# Side-chain replacements in a nanobody against an Actinocatenispora XRE family transcriptional regulator

Target sequence: MPNWEAVSVAMTDRMAELDLTQADVASKAGVALMTVRELQRNLTPRRRSPRTLAALSEALGWPRSRLEDLSNGDRGEEPTLPGTDVTRELGRLRQELAELSARVDAIEANGERSR

Starting nanobody: EVQLVESGGGLVQPGGSLRLSCAASGYTISGSDVGWYRQAPGKGREFVAAIDYGGITEYADSVKGRFTISRDNSKNTVYLQMNSLRAEDTAVYYCAADEGGDDFLDYWGQGTQVTVSS

This is the structural model for those sequences.
């Protein structure tokens, strides 16, 4: 049985990270909205073609094999392509820098805003 | 030859209603996911509503409660009932469908104009 739950979780997390809606992903991949909805929510698990999974992977900024690999049980392994890991780390670092900058600004403004 | 042909567009006053039809020929639409999309002048094409082969529907937030998508597989046709129309609903409306469940929007109609104006 393909691991459609892993696909659903990965898509959900990635869409949140990239701030993409189901409609955005469908448009980028050229697929029907209901296909994206069914996969993201794991509503009607059925076999999807490698072409479909590749298009969705690419729309989410992943290697074309990502979702197919997840469906086949490759969960827990990060992609070796730098884009996926680097993008996640850059987002985290940007948030940490923004938080630190706000604390520095508050300190320069007499510290009261840092609380 | 596969074709999707929209009809039912026109000029209507705000608060009015229209029903659009998307008639398929050259293949049987019953196995397809079908969606409606619209494009206003100077804007990109946006999603409006979709219905899957099993009858499950989804709507853009801007039209929920006002628009209803439905299908009649015996007539090889999908409909969009548009109620409580507003000026911002003015656009060319397109239907699109996948080829027998291949997940890709392979077929698009030529569009029908909907104009909402007093």
């Amino acid at each position: 049985m393909p691991n459609w739950e892993a696909v659903s979780v990965a898509m959900t997390d990635r869409m949140a990270e990239l701030d993409l809606t189901q409609a955005d992903v469908a448009s980028k991949a050229g697929v029907a909205l209901m296909t994206v909805r069914e996969l993201q929510r794991n509503l009607t698990p059925r076999r999807r073609s490698p072409r479909t999974l590749a298009a969705l992977s690419e729309a989410l900024g992943w290697p074309r094999s990502r979702l197919e690999d997840l469906s086949n049980g490759d969960r827990g392994e990060e992609p070796t392509l730098p884009g996926t890991d680097v993008t996640r780390e850059l987002g985290r670092l940007r948030q940490e820098l923004a938080e630190l900058s706000a604390r520095v600004d508050a300190i320069e403004a007499n510290g009261e805003r840092s609380r | 030859e596969v074709q999707l042909v929209e009809s039912g567009g026109g000029l209507v006053q705000p608060g009015g209603s229209l029903r659009l039809s998307c008639a398929a020929s050259g293949y049987t639409i019953s196995g397809s996911d079908v969606g409606w999309y619209r494009q206003a002048p100077g804007k990109g094409r946006e999603f409006v509503a979709a219905i899957d082969y099993g009858g499950i529907t989804e709507y853009a937030d801007s039209v929920k409660g006002r628009f209803t998508i439905s299908r009649d597989n015996s007539k090889n046709t999908v409909y969009l009932q548009m109620n409580s129309l507003r000026a911002e609903d003015t656009a060319v409306y397109y239907c699109a469908a996948d080829e027998g469940g291949d997940d890709f929007l392979d077929y698009w109609g030529q569009g029908t104009q909907v104009t909402v104006s007093s």

The site on the regulator was largely helical. In the binder's CDR3, D103 formed salt bridges with target R46 and R48, F104 lay against target V31, R51, T52 and A55, and the L105 backbone hydrogen-bonded to target G30. CDR2 gathered around target M34.

All structures and outcomes here were predicted, and none rests on a binding measurement. Numbering is sequential along each chain, and residues belong to the binder unless assigned to the target. Each design was built on the incumbent, the best design up to that point.

## D33I and L105V

The predicted effect of D33I with L105V was weaker binding. D33 had rested on target A32 and M34, and L105 on target V31 and A32. The variant could not be placed reliably, leaving the cause open.

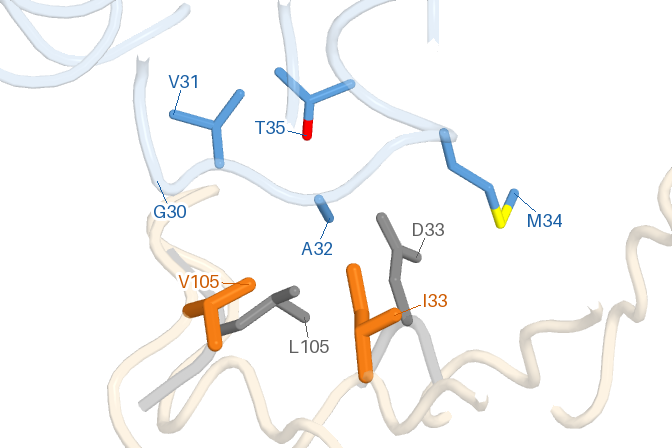
L105V and D33I (old side chains gray, new orange) beside target G30, V31, A32 and M34 (blue). Throughout, dashed lines are the polar contacts of just the one model drawn; the text follows the consensus of the predictions, so the two can differ.

## D52N, E58I, F104S and L105Q

All told, the D52N, E58I, F104S and L105Q variant was predicted to bind more weakly. No dependable pose emerged. Isoleucine could not keep the E58 salt bridge to target R37, and the polar CDR3 replacements probably suited target V31 poorly.

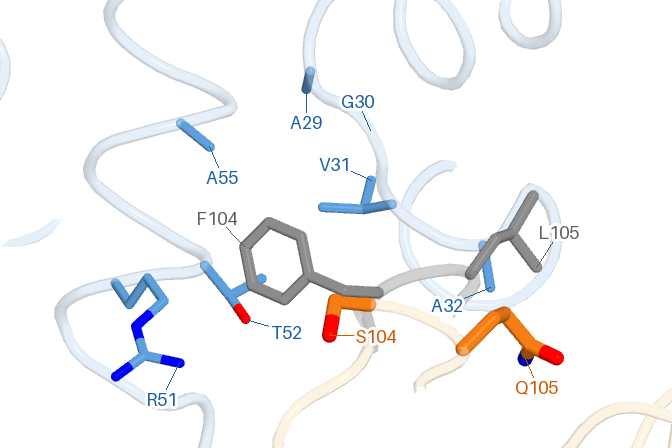
F104S and L105Q near target V31, A32, R51 and T52.

## D52Y and L105D

With D52Y and L105D installed, the nanobody was expected to be an inferior binder. Its placement was uncertain. Removing the charge near target E38 may have been outweighed by putting a carboxylate beside nonpolar target V31 and A32.

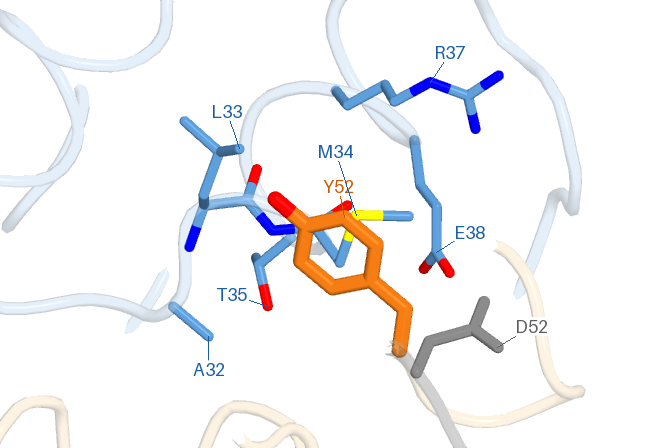
D52Y, overlaid on the earlier pose, near target M34 and E38.

## I56V and F104Y

Modelled binding after I56V and F104Y was tentatively reduced. Valine offered less surface to target M34, and tyrosine added a hydroxyl to an already packed ring, but without a reliable pose either explanation was conjecture.

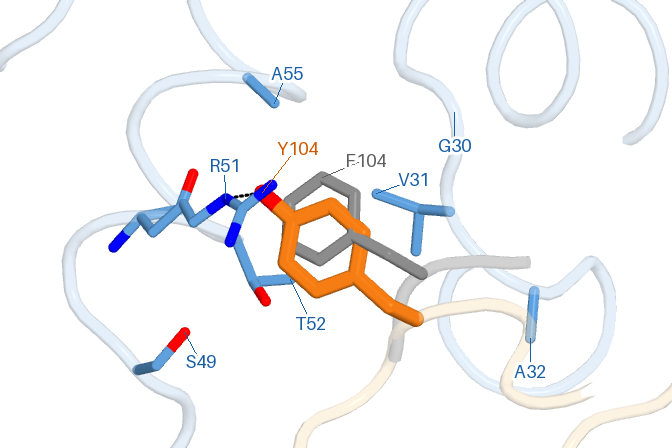
F104Y among target V31, R51, T52 and A55.

## G54R, I56R, E58L and G100P

With G54R, I56R, E58L and G100P, predicted affinity increased, and this design became the incumbent. R56 traded contact with target M34 for a salt bridge to target E38, while Y53 gained a hydrogen bond to that glutamate and packing against target R46. L58 still met target L33 and M34 but lost the bridge to target R37. R54 grazed target L43 and T44, and P100 made no lasting contact. Better pairing with target E38 plausibly helped, although no replacement was isolated.

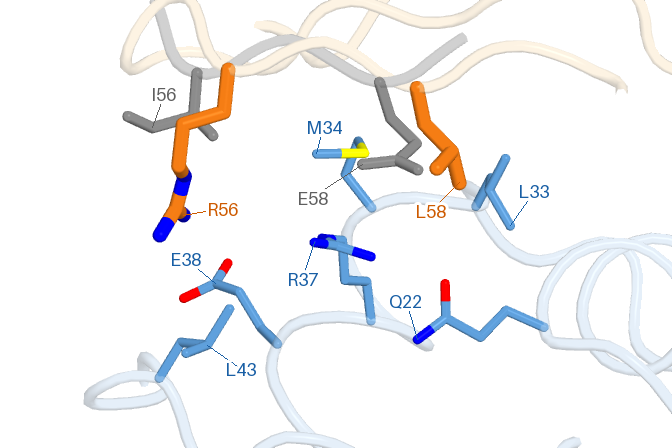
E58L and I56R facing target L33, M34, R37 and E38.

## Y53H, R56K, F104D and L105Y

Computed binding strength for Y53H, R56K, F104D and L105Y seemed far lower than for the incumbent. The pose was unresolved. Aspartate was probably a poor substitute for the ring against target V31 and A55, and both new partners of target E38 had also changed.

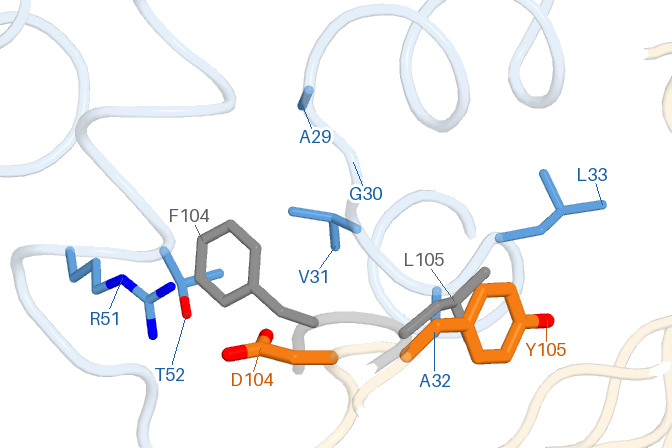
F104D and L105Y, overlaid on the earlier pose, near target V31, A32 and R51.

## D52N and G101T

The expected effect of D52N with G101T was weaker binding. D52 had lain against target M34, and G101 had brushed target R46. These modest contacts did not explain the result, and the variant had no trustworthy pose.

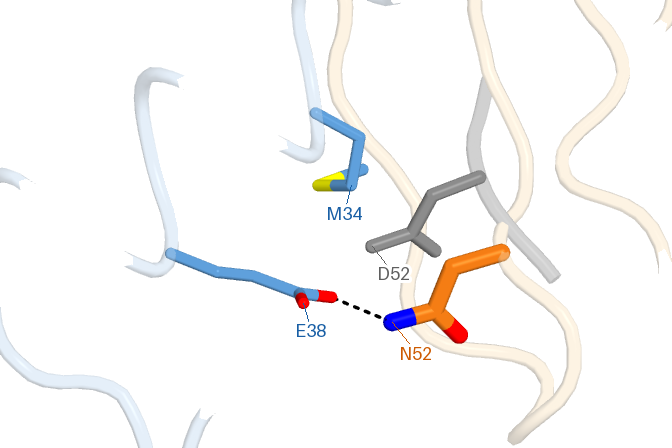
D52N beside target M34 and E38.

## D33L and Y53D

Overall, the D33L and Y53D variant was predicted to bind more weakly. L33 added packing against target M34, and D53 formed a salt bridge with target R46. These gains apparently did not repay the loss of the Y53 hydrogen bond to target E38, the L105 backbone bond to target G30 and the A50 contact with target M34.

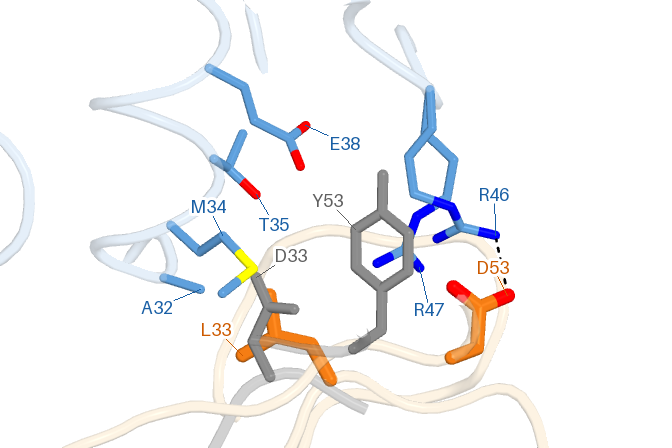
D33L and Y53D with target A32, M34, E38 and R46.

## Y53W and D98T

With Y53W and D98T installed, the nanobody was predicted to be a far superior binder, and both were carried forward. W53 lost the hydrogen bond to target E38 and only skimmed target R46, while T98, like D98, scarcely reached target A32. Elsewhere, R56 took over from A50 against target M34, and D103 and L105 gained packing on target V31. The benefit may therefore have been indirect, since the replaced residues' own contacts did not account for it.

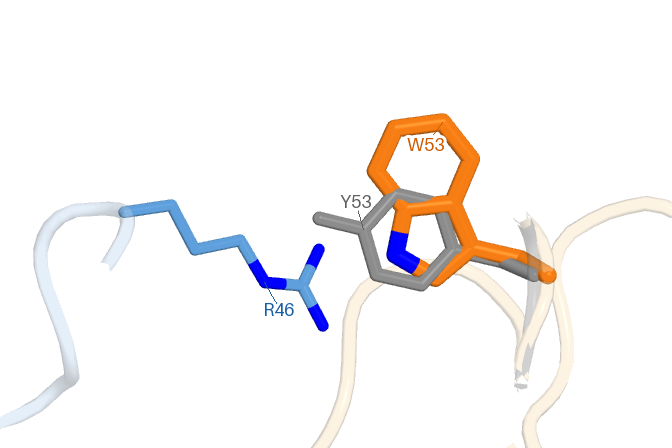
Y53W near target R46, with the old binder overlaid on the new pose.

## D52Y, G55F, L58D and D103E

Modelled binding after D52Y, G55F, L58D and D103E was greatly reduced. The pose shifted: Y52 reached target E38 and L43, D58 bridged to target R37 and R41, and F55 stayed free. The longer E103 kept the bridge to target R48 but lost that to target R46 and the hydrogen bond to target T35. New salt bridges apparently could not offset the disturbed fit.

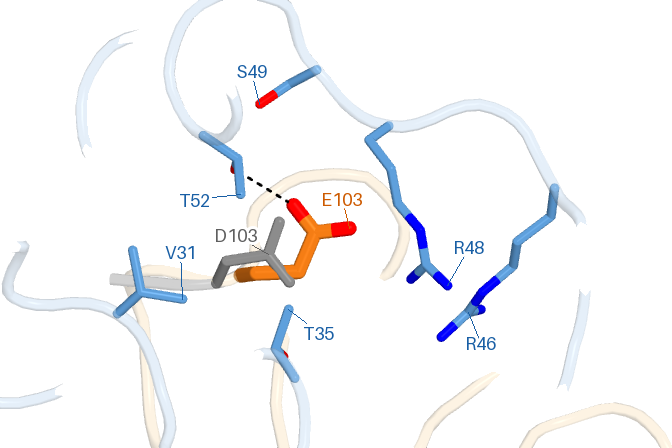
D103E among target T35, R46, R48 and T52.

## D33F, D52Y, R56Y and D103V

With D33F, D52Y, R56Y and D103V, predicted affinity fell far below the incumbent's. No pose was convincing. The replacements removed the charges that had paired with target E38, R46 and R48, a likely cost, and added bulk near target A32 and M34.

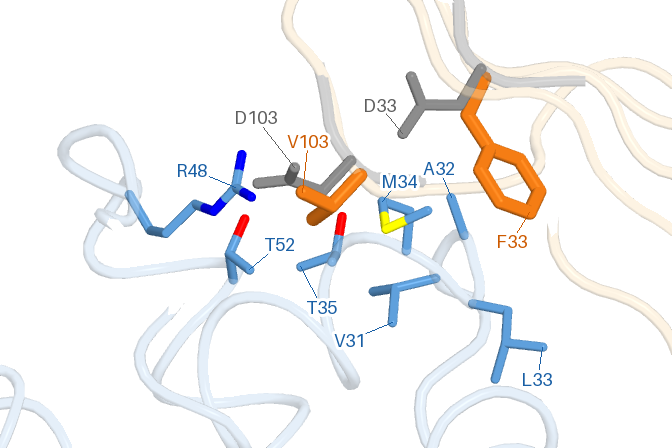
D103V and D33F, overlaid on the earlier pose, near target A32, T35 and R48.

## G55I and F104L

Computed binding strength for G55I with F104L seemed lower than for the incumbent. I55 made no lasting contact. In a shifted pose, L104 retained target R51 and T52 but lost target V31 and A55, suggesting that leucine could not span the surface the ring had covered.

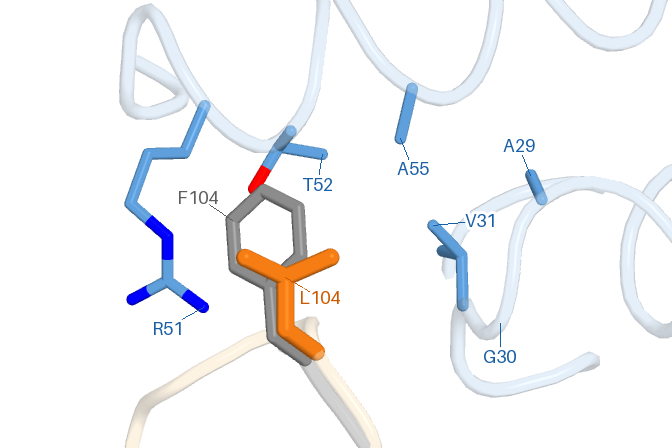
F104L near target V31, R51, T52 and A55, with the old binder overlaid on the new pose.

## R54E, R56S, Y59F and F104V

The predicted effect of R54E, R56S, Y59F and F104V was much weaker binding. S56 lost the bridge to target E38, and V104 retained only target R51, while E54 and F59 did not engage. The two shortened side chains probably cost more than a new bridge from D106 to target R51 returned.

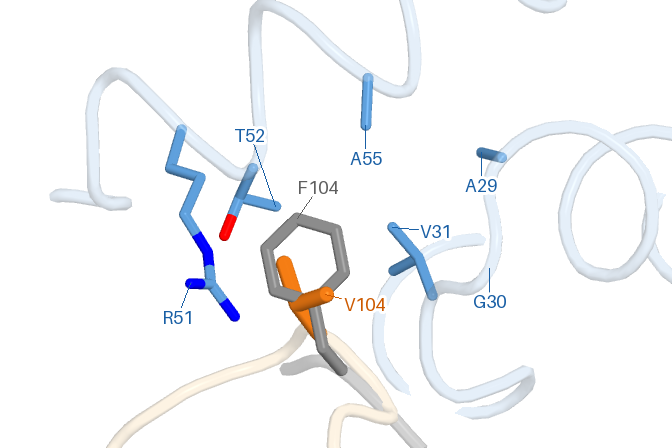
F104V with target V31, R51, T52 and A55.

## D33Q, D52V, W53H and T57E

All told, the D33Q, D52V, W53H and T57E variant was expected to bind far more weakly. Q33 and V52 preserved packing on target A32 and M34, respectively, and H53 and E57 made no stable contact. The unchanged R56 lost its bridge to target E38, perhaps because its neighbours had changed.

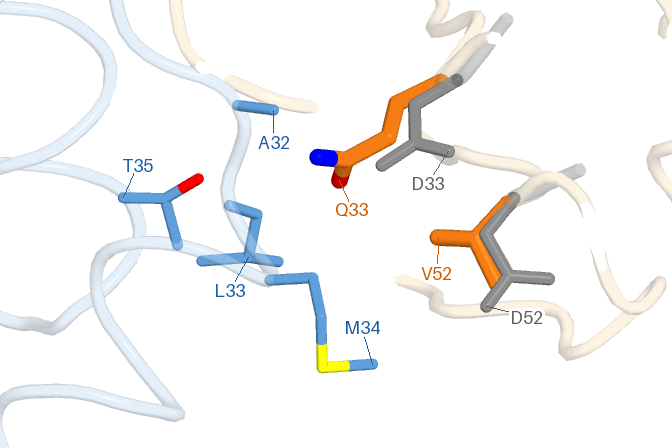
D33Q and D52V near target A32 and M34, with the old binder overlaid on the new pose.

## T57I and D103L

With T57I and D103L installed, the nanobody was predicted to be a far inferior binder. It could not be positioned with confidence. T57 had had no steady partner, so the likelier cause was the loss of the D103 carboxylate, which had served target T35, T52, R46 and R48.

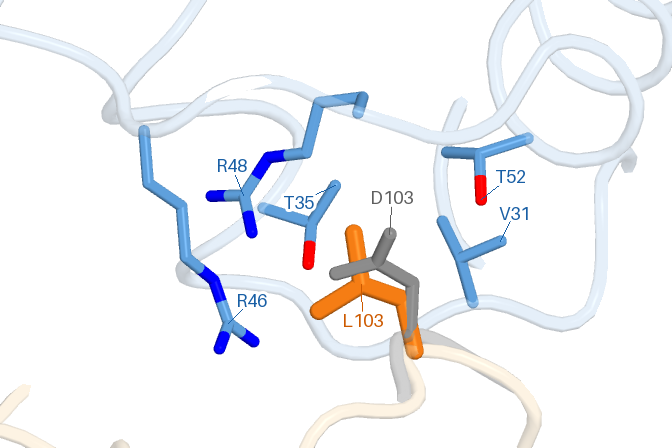
D103L, overlaid on the earlier pose, among target T35, R46, R48 and T52.

## T28S, W53Y, L58D and E99R

Modelled binding after T28S, W53Y, L58D and E99R was tentatively improved, making this the incumbent. Y53 recovered its hydrogen bond to target E38, and D58 bridged to target R37 while still touching target L33. S28 and R99 made no lasting contact. The restored polar pairs plausibly contributed, though their effects were not separated.

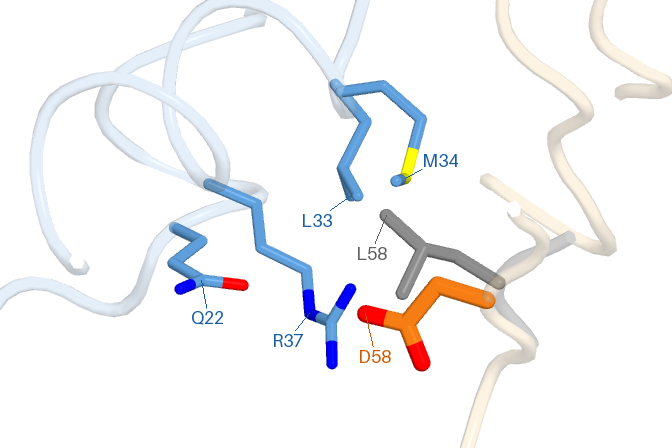
L58D beside target L33, M34 and R37.

## D103S and L105F

With D103S and L105F, predicted affinity decreased relative to the incumbent. S103 hydrogen-bonded to target R48 and T52 but, being neutral, formed no salt bridges. F105 lost target V31 and the backbone bond to target G30. Either loss could have mattered.

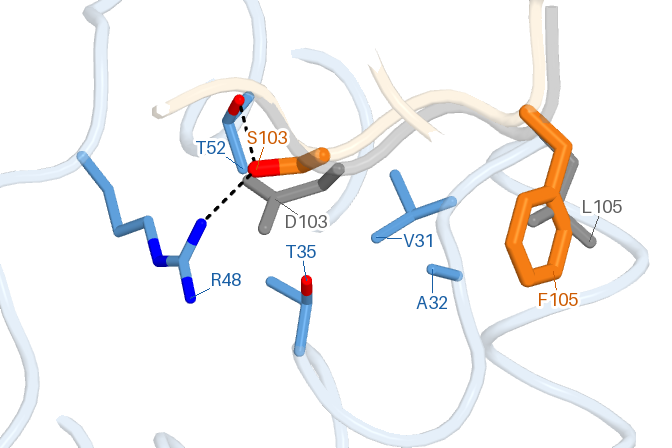
D103S and L105F near target V31, A32, R48 and T52, with the old binder overlaid on the new pose.

## R54Y, R56I, R99E and G101D

Computed binding strength for R54Y, R56I, R99E and G101D seemed lower than for the incumbent. Y54 exchanged a hydrogen bond to the backbone of target T44 for one to target R46, and I56 met target M34 instead of bridging to target E38. E99 stayed free, and D101 grazed target R47. The lost bridge was a plausible cause.

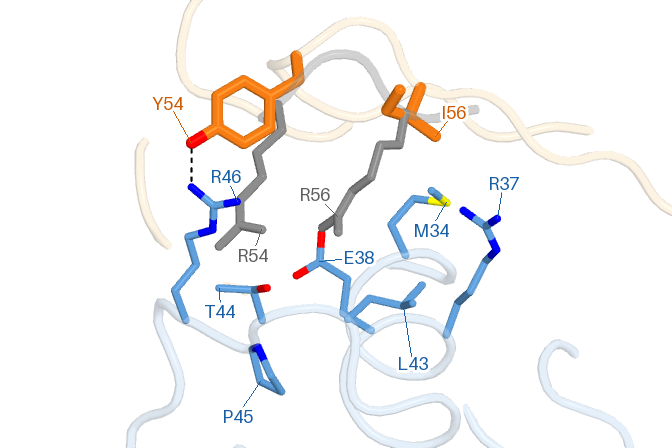
R54Y and R56I with target M34, E38, T44 and R46.

## The final design and what the target favored

The best design came from the T28S, W53Y, L58D and E99R step. It differed from the start by T28S, G54R, I56R, E58D, D98T, E99R and G100P, and was predicted to bind far more strongly, with a confidently modelled interface.

Final nanobody: EVQLVESGGGLVQPGGSLRLSCAASGYSISGSDVGWYRQAPGKGREFVAAIDYRGRTDYADSVKGRFTISRDNSKNTVYLQMNSLRAEDTAVYYCAATRPGDDFLDYWGQGTQVTVSS

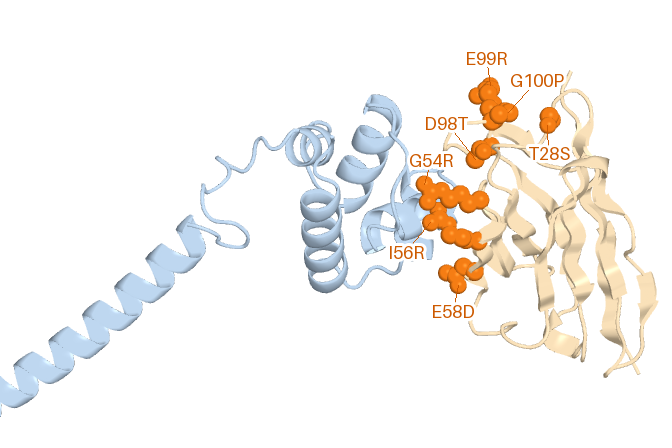
The final complex, with the target pale blue, the binder pale orange and side chains that differ from the start as orange spheres.

The predictions favored keeping the CDR3 core: a short carboxylate at 103 for target T35, T52, R46 and R48, phenylalanine at 104 to reach target V31 and A55, and leucine at 105 with its backbone bonded to target G30. Every design that altered this core fared worse, although always with other replacements present.

In CDR2, they favored arginine at 56 opposite target E38, accompanied in the best design by Y53 at the same glutamate, R54 at target T44 and D58 at target R37. Positions 53 and 58 appeared more tolerant, as tryptophan and leucine, respectively, also occurred in improved designs. The predictions argued against replacing D33 or D52 beside target A32 and M34, shrinking F104, neutralizing or lengthening D103, and gaining salt bridges at the expense of the CDR3 fit.